User: The target is molybdopterin-guanine dinucleotide biosynthesis protein MobB from Virgibacillus.

Target sequence: MNYQKSVLPICQIIGYKNAGKTTLMEQLIGYFTSRQWKVGAIKHHGHGGEPDYQPGTDSQRHYEAGATISGVQGESQLQLTLRDDGSLENVLDFYRLLDLDMLFMEGYKKEDYPKIVILKDEKDVELLNLSNVIAVGLWNNEMRAFTKYPTFSMHKIEQSLSQLATVITTHLDFKC

Starting minibinder: MSSRERRRVKLAILYELAGDEISEEAREALEKAMRTGSIEDIAKFFVKLMREDSKRFREALESI

Here is the predicted structure of the unmutated complex.
């Protein structure tokens, strides 16, 4: 009999433009999914408006015509576009309806979930003032002196994945 | 157990905990999603859930 405490664990990946958020996300997702975790991912669209996708596709045309849900079913992939009010609350409600072991959230800087912060250079150090920082990725290892949080090198993410996974799972159910 | 079956079990628990906290229309969509466990039916339920204003249902959802 398996008893499971159920709250969708969320970890944010925070950094300014081109800090390597997507690269780190990809490596973490791959690490956990290779170990049979069911991992969700969501990204805040940082330029406002709607996410980019190919104009003129049949699915795009269905959506632009007003479909509440527009979908494309492939052999191993389903794409859905839903009309939504842009609320993170709605997005999280949807992810909670699915059977996921965890969710990585790229961005959403104002949220208080456990987060990994990436510092590209010294002007990024203000990000260390965000709530619930659990680890810091550094492009410049000398910046280790700016923080007492665990650090890892963005140049060598693969060498740190096991340690990062331990830090993340230690904080997995944490909310502010 | 398959992902589909795990989703069906989770939705059944949610229905028992808080099915009465949402409208009949949303509850019927949840019942369909429970039967199939399909992502499409879960998405259809989600669309109806977005129109609900039930704190207790959301609390139940967050607890499972």

Reply: Every structure and outcome here comes from a prediction model, with no binding measured.

User: Characterise the binding outcome of valine in place of the binder's Arg6.

Reply: Predicted binding is unchanged. Arg6, in the first helix, forms a salt bridge with the target's Asp99 but also sits near its positively charged Lys38. Valine sheds both the attraction and the repulsion while still touching Asp99, so the two may cancel. The starting design remains the parent, on which the next swap is made.

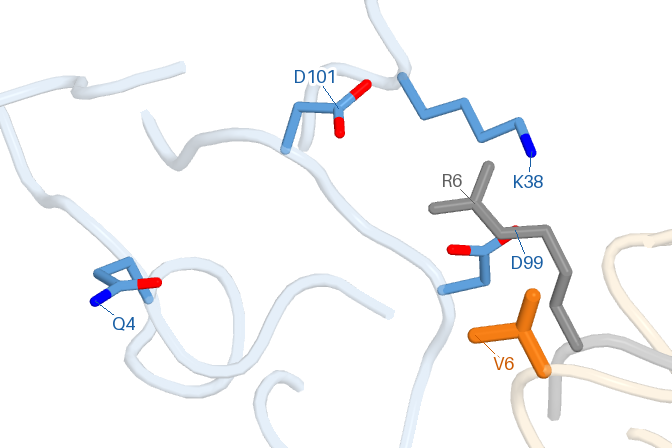
Valine (new, orange) in place of Arg6 (old, gray), with target residues including Lys38 and Asp99 in blue. The close-ups each come from a single predicted structure, whose polar contacts are dashed; the text follows the consensus of the predictions, so the two can differ.

User: Can I order tyrosine in place of Leu61 without worrying about losing binding?

Reply: No, predicted binding drops sharply. Leu61, in the fourth helix, rests against Asp93, Arg96 and Leu97 on a target helix. The candidate cannot be placed reliably, perhaps because the larger ring does not fit there. The parent keeps leucine.

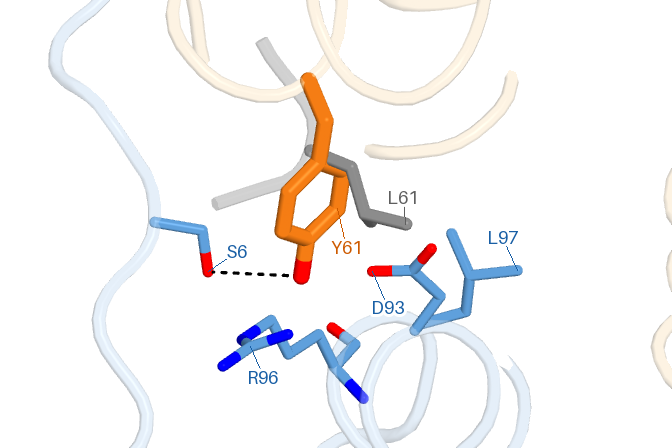
Tyrosine in place of Leu61, with the target's Asp93, Arg96 and Leu97.

User: Evaluate the effect of histidine in place of Ala43 on affinity.

Reply: Computed affinity falls steeply. Ala43, in the third helix, just grazes the target's Ile69, Leu80 and Phe94. No dependable complex emerges with histidine, which suggests that this greasy spot poorly accommodates a bigger, polar group. Alanine stays.

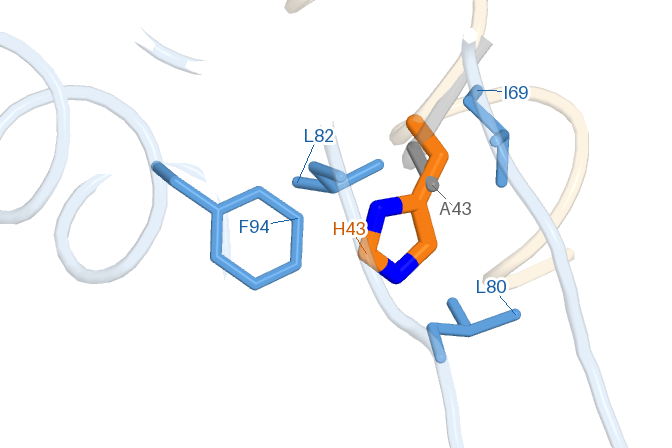
Histidine in place of Ala43, with the target's Ile69, Leu80, Leu82 and Phe94.

User: How does binding fare with lysine in place of Ile39?

Reply: It is predicted to be severely impaired. Ile39, in the third helix, makes a hydrophobic contact with the target's Leu78. Lysine leaves the binding mode uncertain, plausibly because a leucine offers nothing to offset its charge. The swap is dropped.

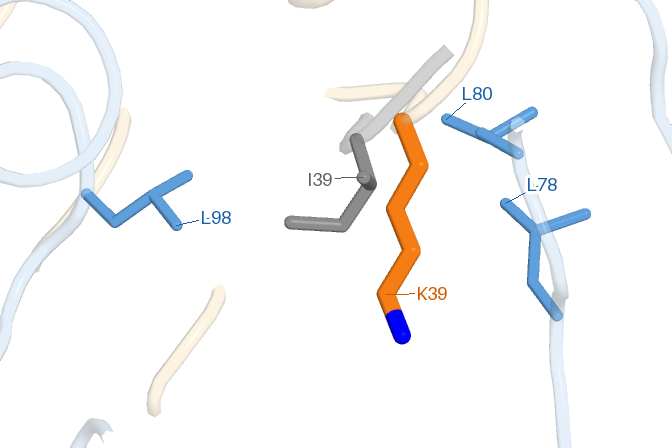
Lysine in place of Ile39, overlaid on the parent's pose, with the target's Leu78, Leu80 and Leu98.

User: Is phenylalanine in place of Lys10 safe to order?

Reply: No, expect a large loss of binding. From the first helix, Lys10 hydrogen-bonds to the backbone of the target's Arg96 and Leu98, at the end of a helix where carbonyl oxygens typically lack partners. Phenylalanine cannot donate those bonds, which may be why the candidate finds no convincing position. Lysine is retained.

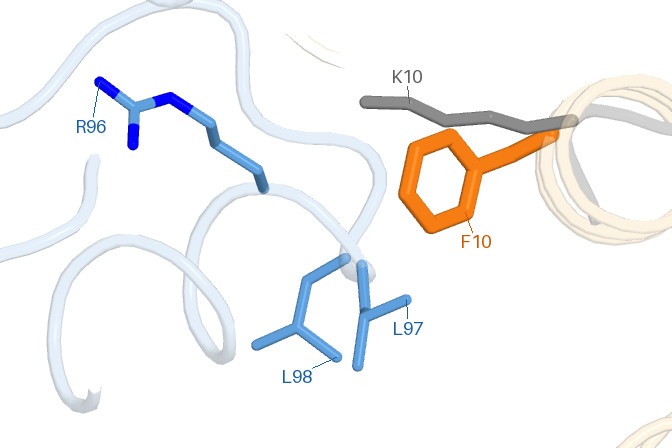
Phenylalanine in place of Lys10, overlaid on the parent's pose, with the target's Arg96, Leu97 and Leu98.

User: What does lysine in place of Phe46 do to affinity?

Reply: Modelled affinity decreases greatly. Phe46, in the third helix, lies among the target's Leu82, Asn90, Asp93, Phe94 and Leu97. With lysine there is no trustworthy arrangement. Despite the nearby Asp93, this site probably needs a broad nonpolar surface that a charged chain cannot supply. The parent stands.

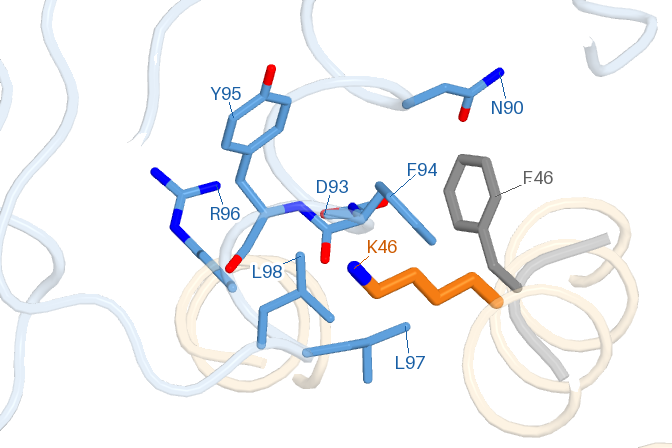
Lysine in place of Phe46, overlaid on the parent's pose, with target residues including Asn90, Asp93, Phe94 and Leu97.

User: Characterise the outcome of leucine in place of Ile64.

Reply: Binding is predicted to stay about level. This terminal binder residue hydrogen-bonds to the target's Ser6 through its backbone, and leucine does too, so the side chain likely matters little. The parent keeps isoleucine.

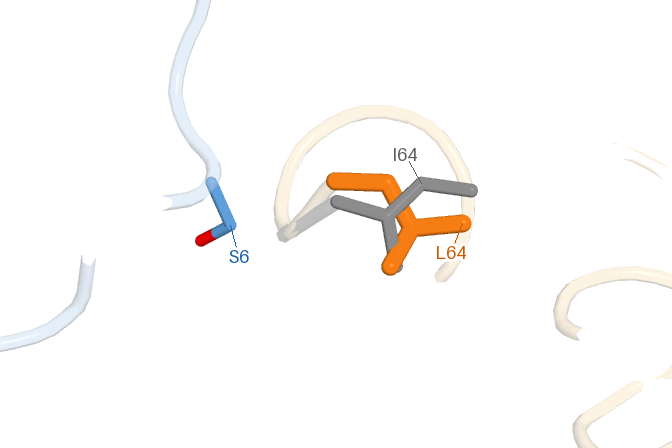
Leucine in place of Ile64, with the target's Ser6.

User: Can I order asparagine in place of Glu62 without losing binding?

Reply: Yes, predicted binding holds steady. Glu62, in the fourth helix, lies against the target's Arg96. Asparagine keeps that contact and adds a hydrogen bond to it, while the binder's Ala43 settles against the target's Phe94. These additions bring no clear benefit, and the swap is not carried forward.

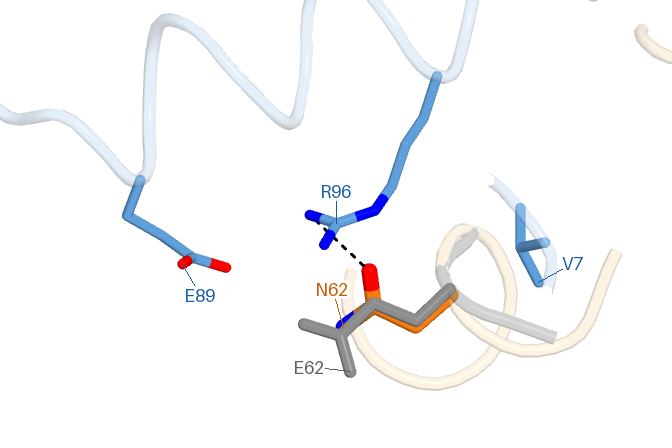
Asparagine in place of Glu62, with the target's Val7, Glu89 and Arg96.

User: Evaluate glutamate in place of Phe46.

Reply: Predicted affinity decreases greatly, and the binder's placement becomes unreliable. Glutamate removes the ring from between the target's Leu82, Phe94 and Leu97 and would bring an acid near its Asp93. Since both charges fare badly here, lost hydrophobic packing is the likely common cause. Phenylalanine stays.

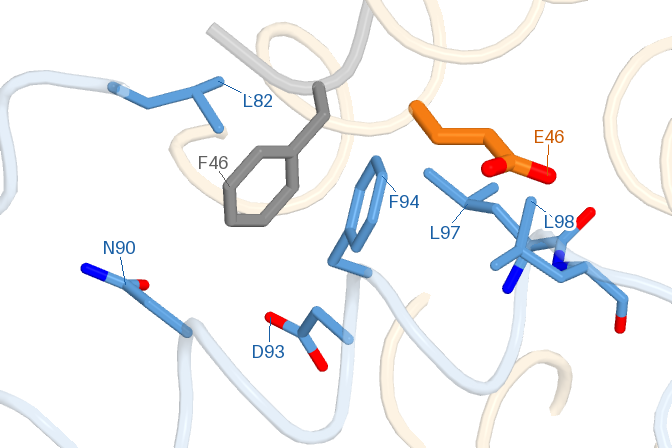
Glutamate in place of Phe46, overlaid on the parent's pose, with target residues including Leu82, Asp93, Phe94 and Leu97.

User: What is the binding outcome of tryptophan in place of Met50?

Reply: Binding is impaired in the model, though less than with the Phe46 swaps. Met50, in the third helix, leans on the target's Asn90. The candidate's position is uncertain, and a rigid double ring may fit less well than flexible methionine. The parent is unchanged.

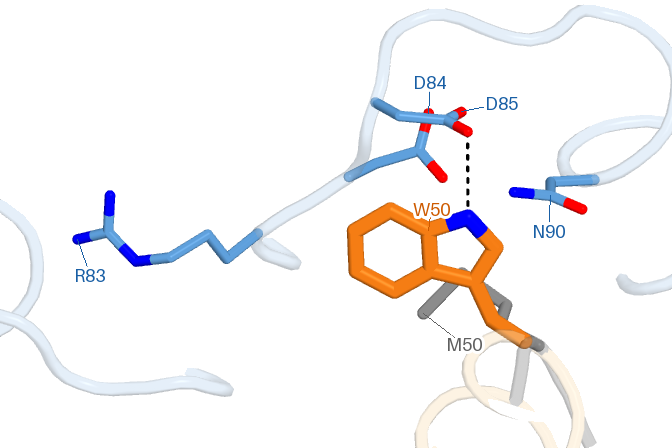
Tryptophan in place of Met50, with the target's Arg83, Asp84, Asp85 and Asn90.

User: Could I order arginine in place of Leu11 and keep binding?

Reply: No, binding is expected to drop a long way. Leu11, in the first helix, only brushes the target's Leu97, so the lost contact hardly explains why no reliable complex forms. Arginine might disturb the binder's own packing, or put charge against a nonpolar surface. Leucine stays.

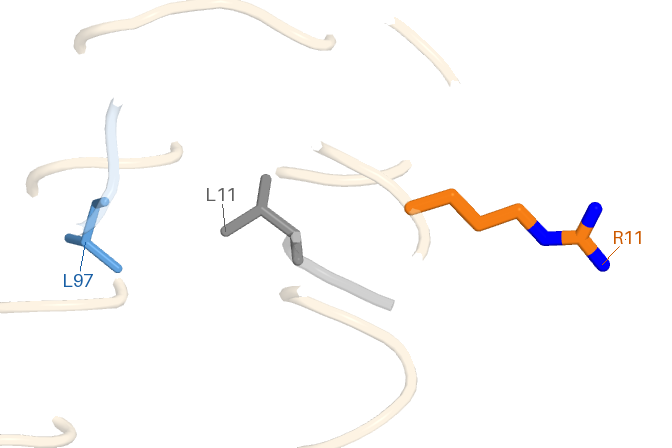
Arginine in place of Leu11, overlaid on the parent's pose, with the target's Leu97.

User: Evaluate the effect of asparagine in place of Ser63.

Reply: There is no discernible effect on predicted affinity. Ser63, ending the fourth helix, has a backbone hydrogen bond to the target's Ser6, whereas asparagine only skims its Lys5, Ser6 and Val7. Gains elsewhere, including a hydrogen bond from the binder's Ser3 to the target's Asp99, may compensate. The parent keeps serine.

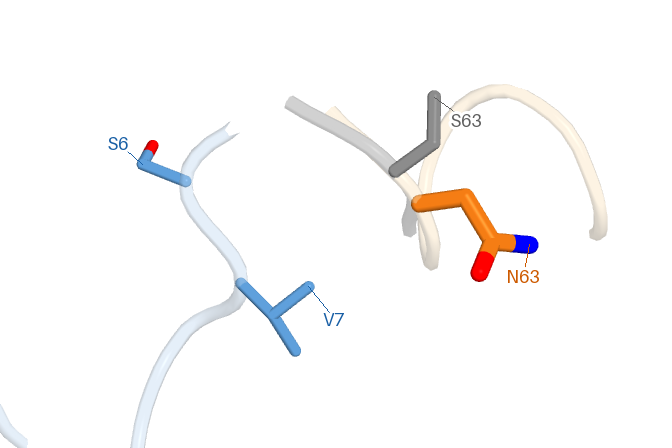
Asparagine in place of Ser63, with the target's Ser6 and Val7.

User: Characterise binding with isoleucine in place of Leu17.

Reply: It is essentially unchanged in the prediction. Neither side chain at this first-helix position makes lasting contact with the target, and their chemistry is similar. A salt bridge appears between the binder's Glu62 and the target's Arg96, without evident benefit. The swap is set aside.

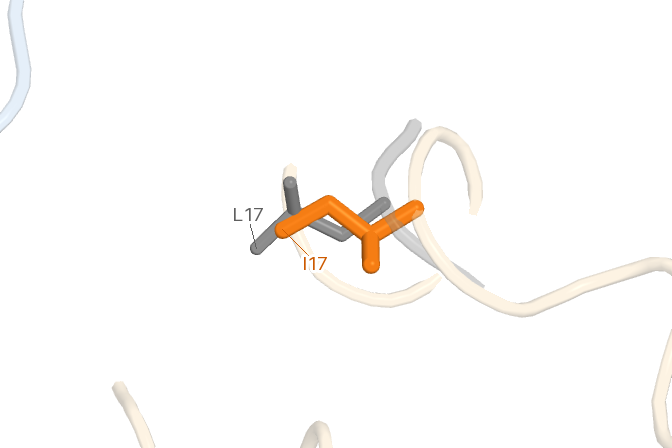
Isoleucine in place of Leu17, with no target residue near enough to draw.

User: Can I order glutamine in place of Leu49 without worry?

Reply: Yes, modelled binding holds. Neither residue at this third-helix position consistently reaches the target, which may be why a polar group is tolerated. Nearby contacts reshuffle: the binder's Ile42 leaves the target's Leu98, for example, while Ala43 meets the target's Phe94. The parent stays as it is.

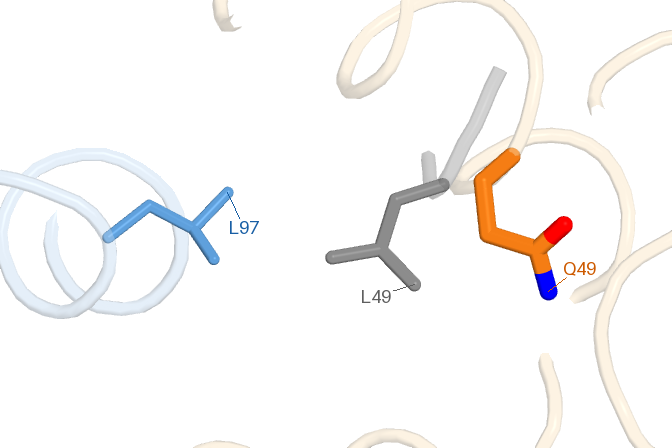
Glutamine in place of Leu49, with the target's Leu97.

User: How does aspartate in place of Phe45 affect affinity?

Reply: Computed affinity falls sharply. Phe45, in the third helix, covers the target's Leu97. Aspartate is short, charged and a poor helix former, so it could cost both that contact and local stability. The candidate has no credible docked structure and is discarded.

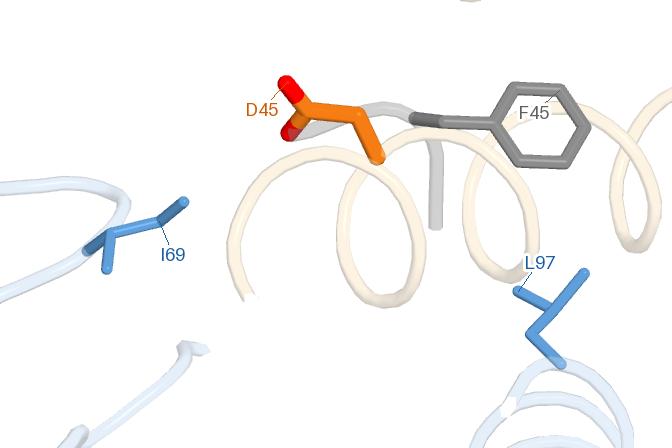
Aspartate in place of Phe45, overlaid on the parent's pose, with the target's Ile69 and Leu97.

User: Characterise the outcome of glutamine in place of Leu14.

Reply: Predicted binding is heavily impaired, with no dependable placement. Leu14, in the first helix, makes only glancing contact with the target's Leu97, too little to explain the loss. Like Leu11, it may help hold together the binder's nonpolar face. The parent keeps it.

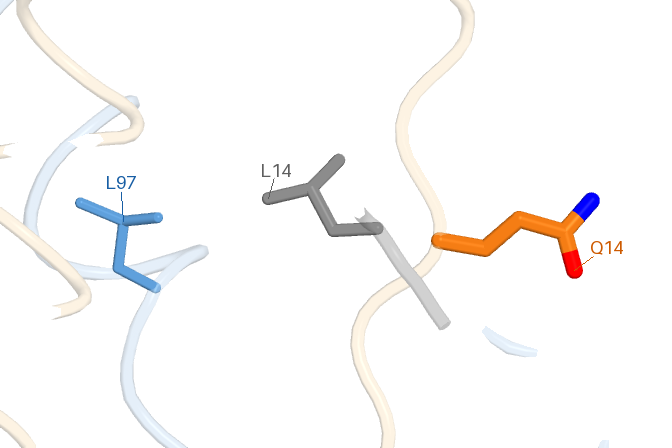
Glutamine in place of Leu14, overlaid on the parent's pose, with the target's Leu97.

User: Can I order isoleucine in place of Leu61 without losing binding?

Reply: Yes, binding is predicted to improve. Isoleucine touches the same target residues as leucine: Asp93, Arg96 and Leu97. Elsewhere, the binder's Ser3 gains a hydrogen bond to the target's Asp99 and Lys10 reaches its Leu97, while Phe46 loses touch with its Leu82. The contacts do not single out a cause, but the different branching may seat the binder better without tyrosine's bulk. This candidate becomes the parent.

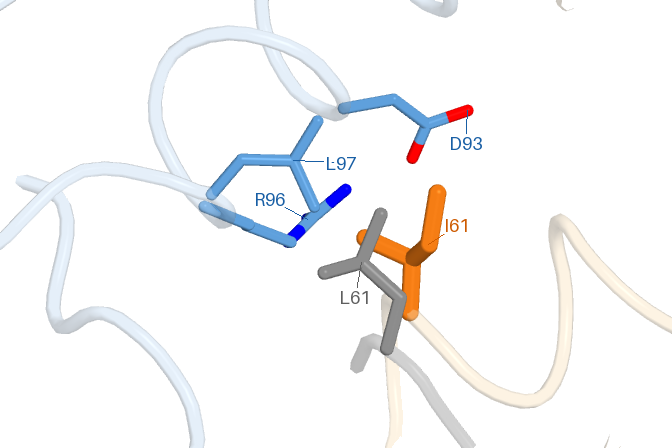
Isoleucine in place of Leu61, with the target's Asp93, Arg96 and Leu97.

User: Evaluate lysine in place of Glu62 on that parent.

Reply: Predicted affinity increases greatly. In this parent, Glu62 touches the target's Arg96 but sits near its like-charged Asp93. Lysine forms salt bridges with the target's Glu89 and Asp93 and still lies along Arg96, despite their shared charge. The binder's Lys10 loses its hydrogen bond to the backbone of the target's Leu98. Asparagine removed the acid from the earlier parent to no effect, so the gain probably involves reaching Asp93 with a favorable partner. This is the new parent, carrying Ile61 and Lys62.

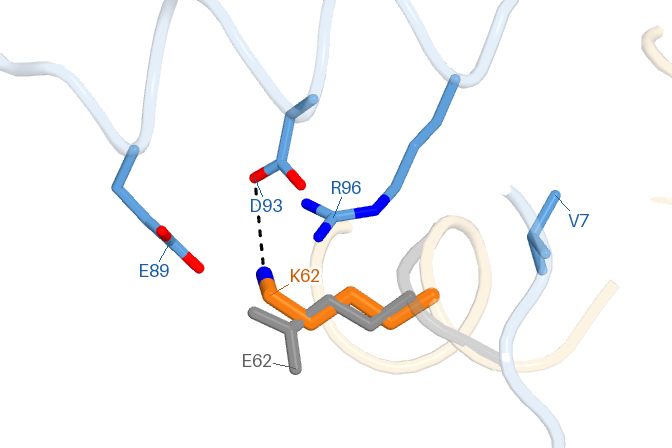
Lysine in place of Glu62, with the target's Val7, Glu89, Asp93 and Arg96.

User: Characterise the binding outcome of tryptophan in place of Lys62.

Reply: Predicted binding is about the same. The salt bridges go, but tryptophan hydrogen-bonds to the target's Asp93 and spreads across its Val7, Leu8, Leu92 and Arg96. The binder's Lys10 regains its bond to the target's Leu98 backbone, while Arg58 and Ile61 no longer press against Asp93. Added nonpolar contact seems to balance the lost charge pairing, so a positive charge is apparently not essential. The parent keeps lysine.

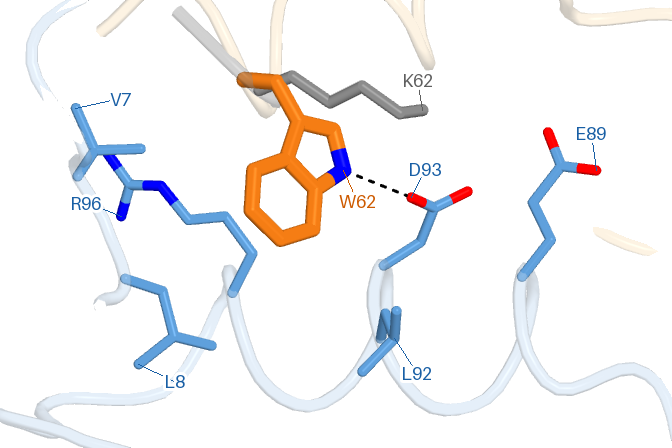
Tryptophan in place of Lys62, with the target's Val7, Leu8, Glu89, Leu92, Asp93 and Arg96.

User: Which design is best overall?

Reply: The one with isoleucine in place of Leu61 and lysine in place of Glu62. It is predicted to bind far better than the start, with a confidently modelled interface.

Final sequence: MSSRERRRVKLAILYELAGDEISEEAREALEKAMRTGSIEDIAKFFVKLMREDSKRFREAIKSI

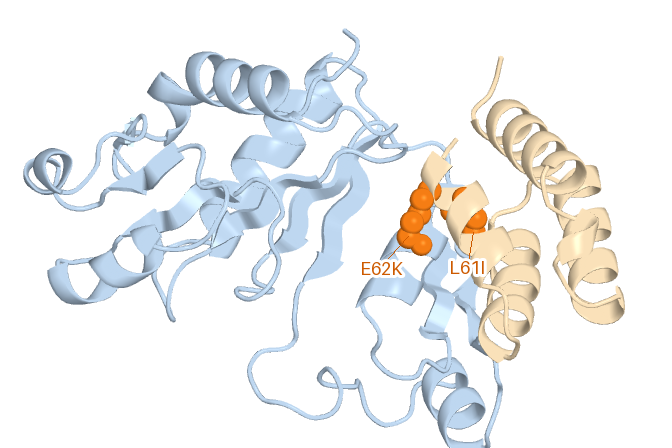
The final complex, with the target pale blue, the binder pale orange and the changed side chains as orange spheres.

User: What does this target want from a binder?

Reply: The predictions favor nonpolar cover over the target's Phe94, Leu97 and Leu98, supplied by the binder's Ile42, Ala43, Phe45 and Phe46, with Val47 against the target's Ile69 and Leu82. They also favor keeping Leu11, Leu14 and Ile39 hydrophobic, although these touch the target little in the final model. Position 61 does best with isoleucine among the residues tried.

Around that patch, the models favor hydrogen-bond donors: Lys10 for the target's Arg96 backbone, and Arg58 and Lys62 for its acidic helix face at Asp93 and Glu89. Position 62 seems to want a large side chain that can bond to Asp93, with tryptophan matching lysine. Binder positions 6, 17, 49, 63 and 64 tolerate the swaps tried.

The predictions argue against charge at 11, 39, 45 or 46, a polar residue at 14, phenylalanine at 10, and bulky rings at 43, 50 or 61.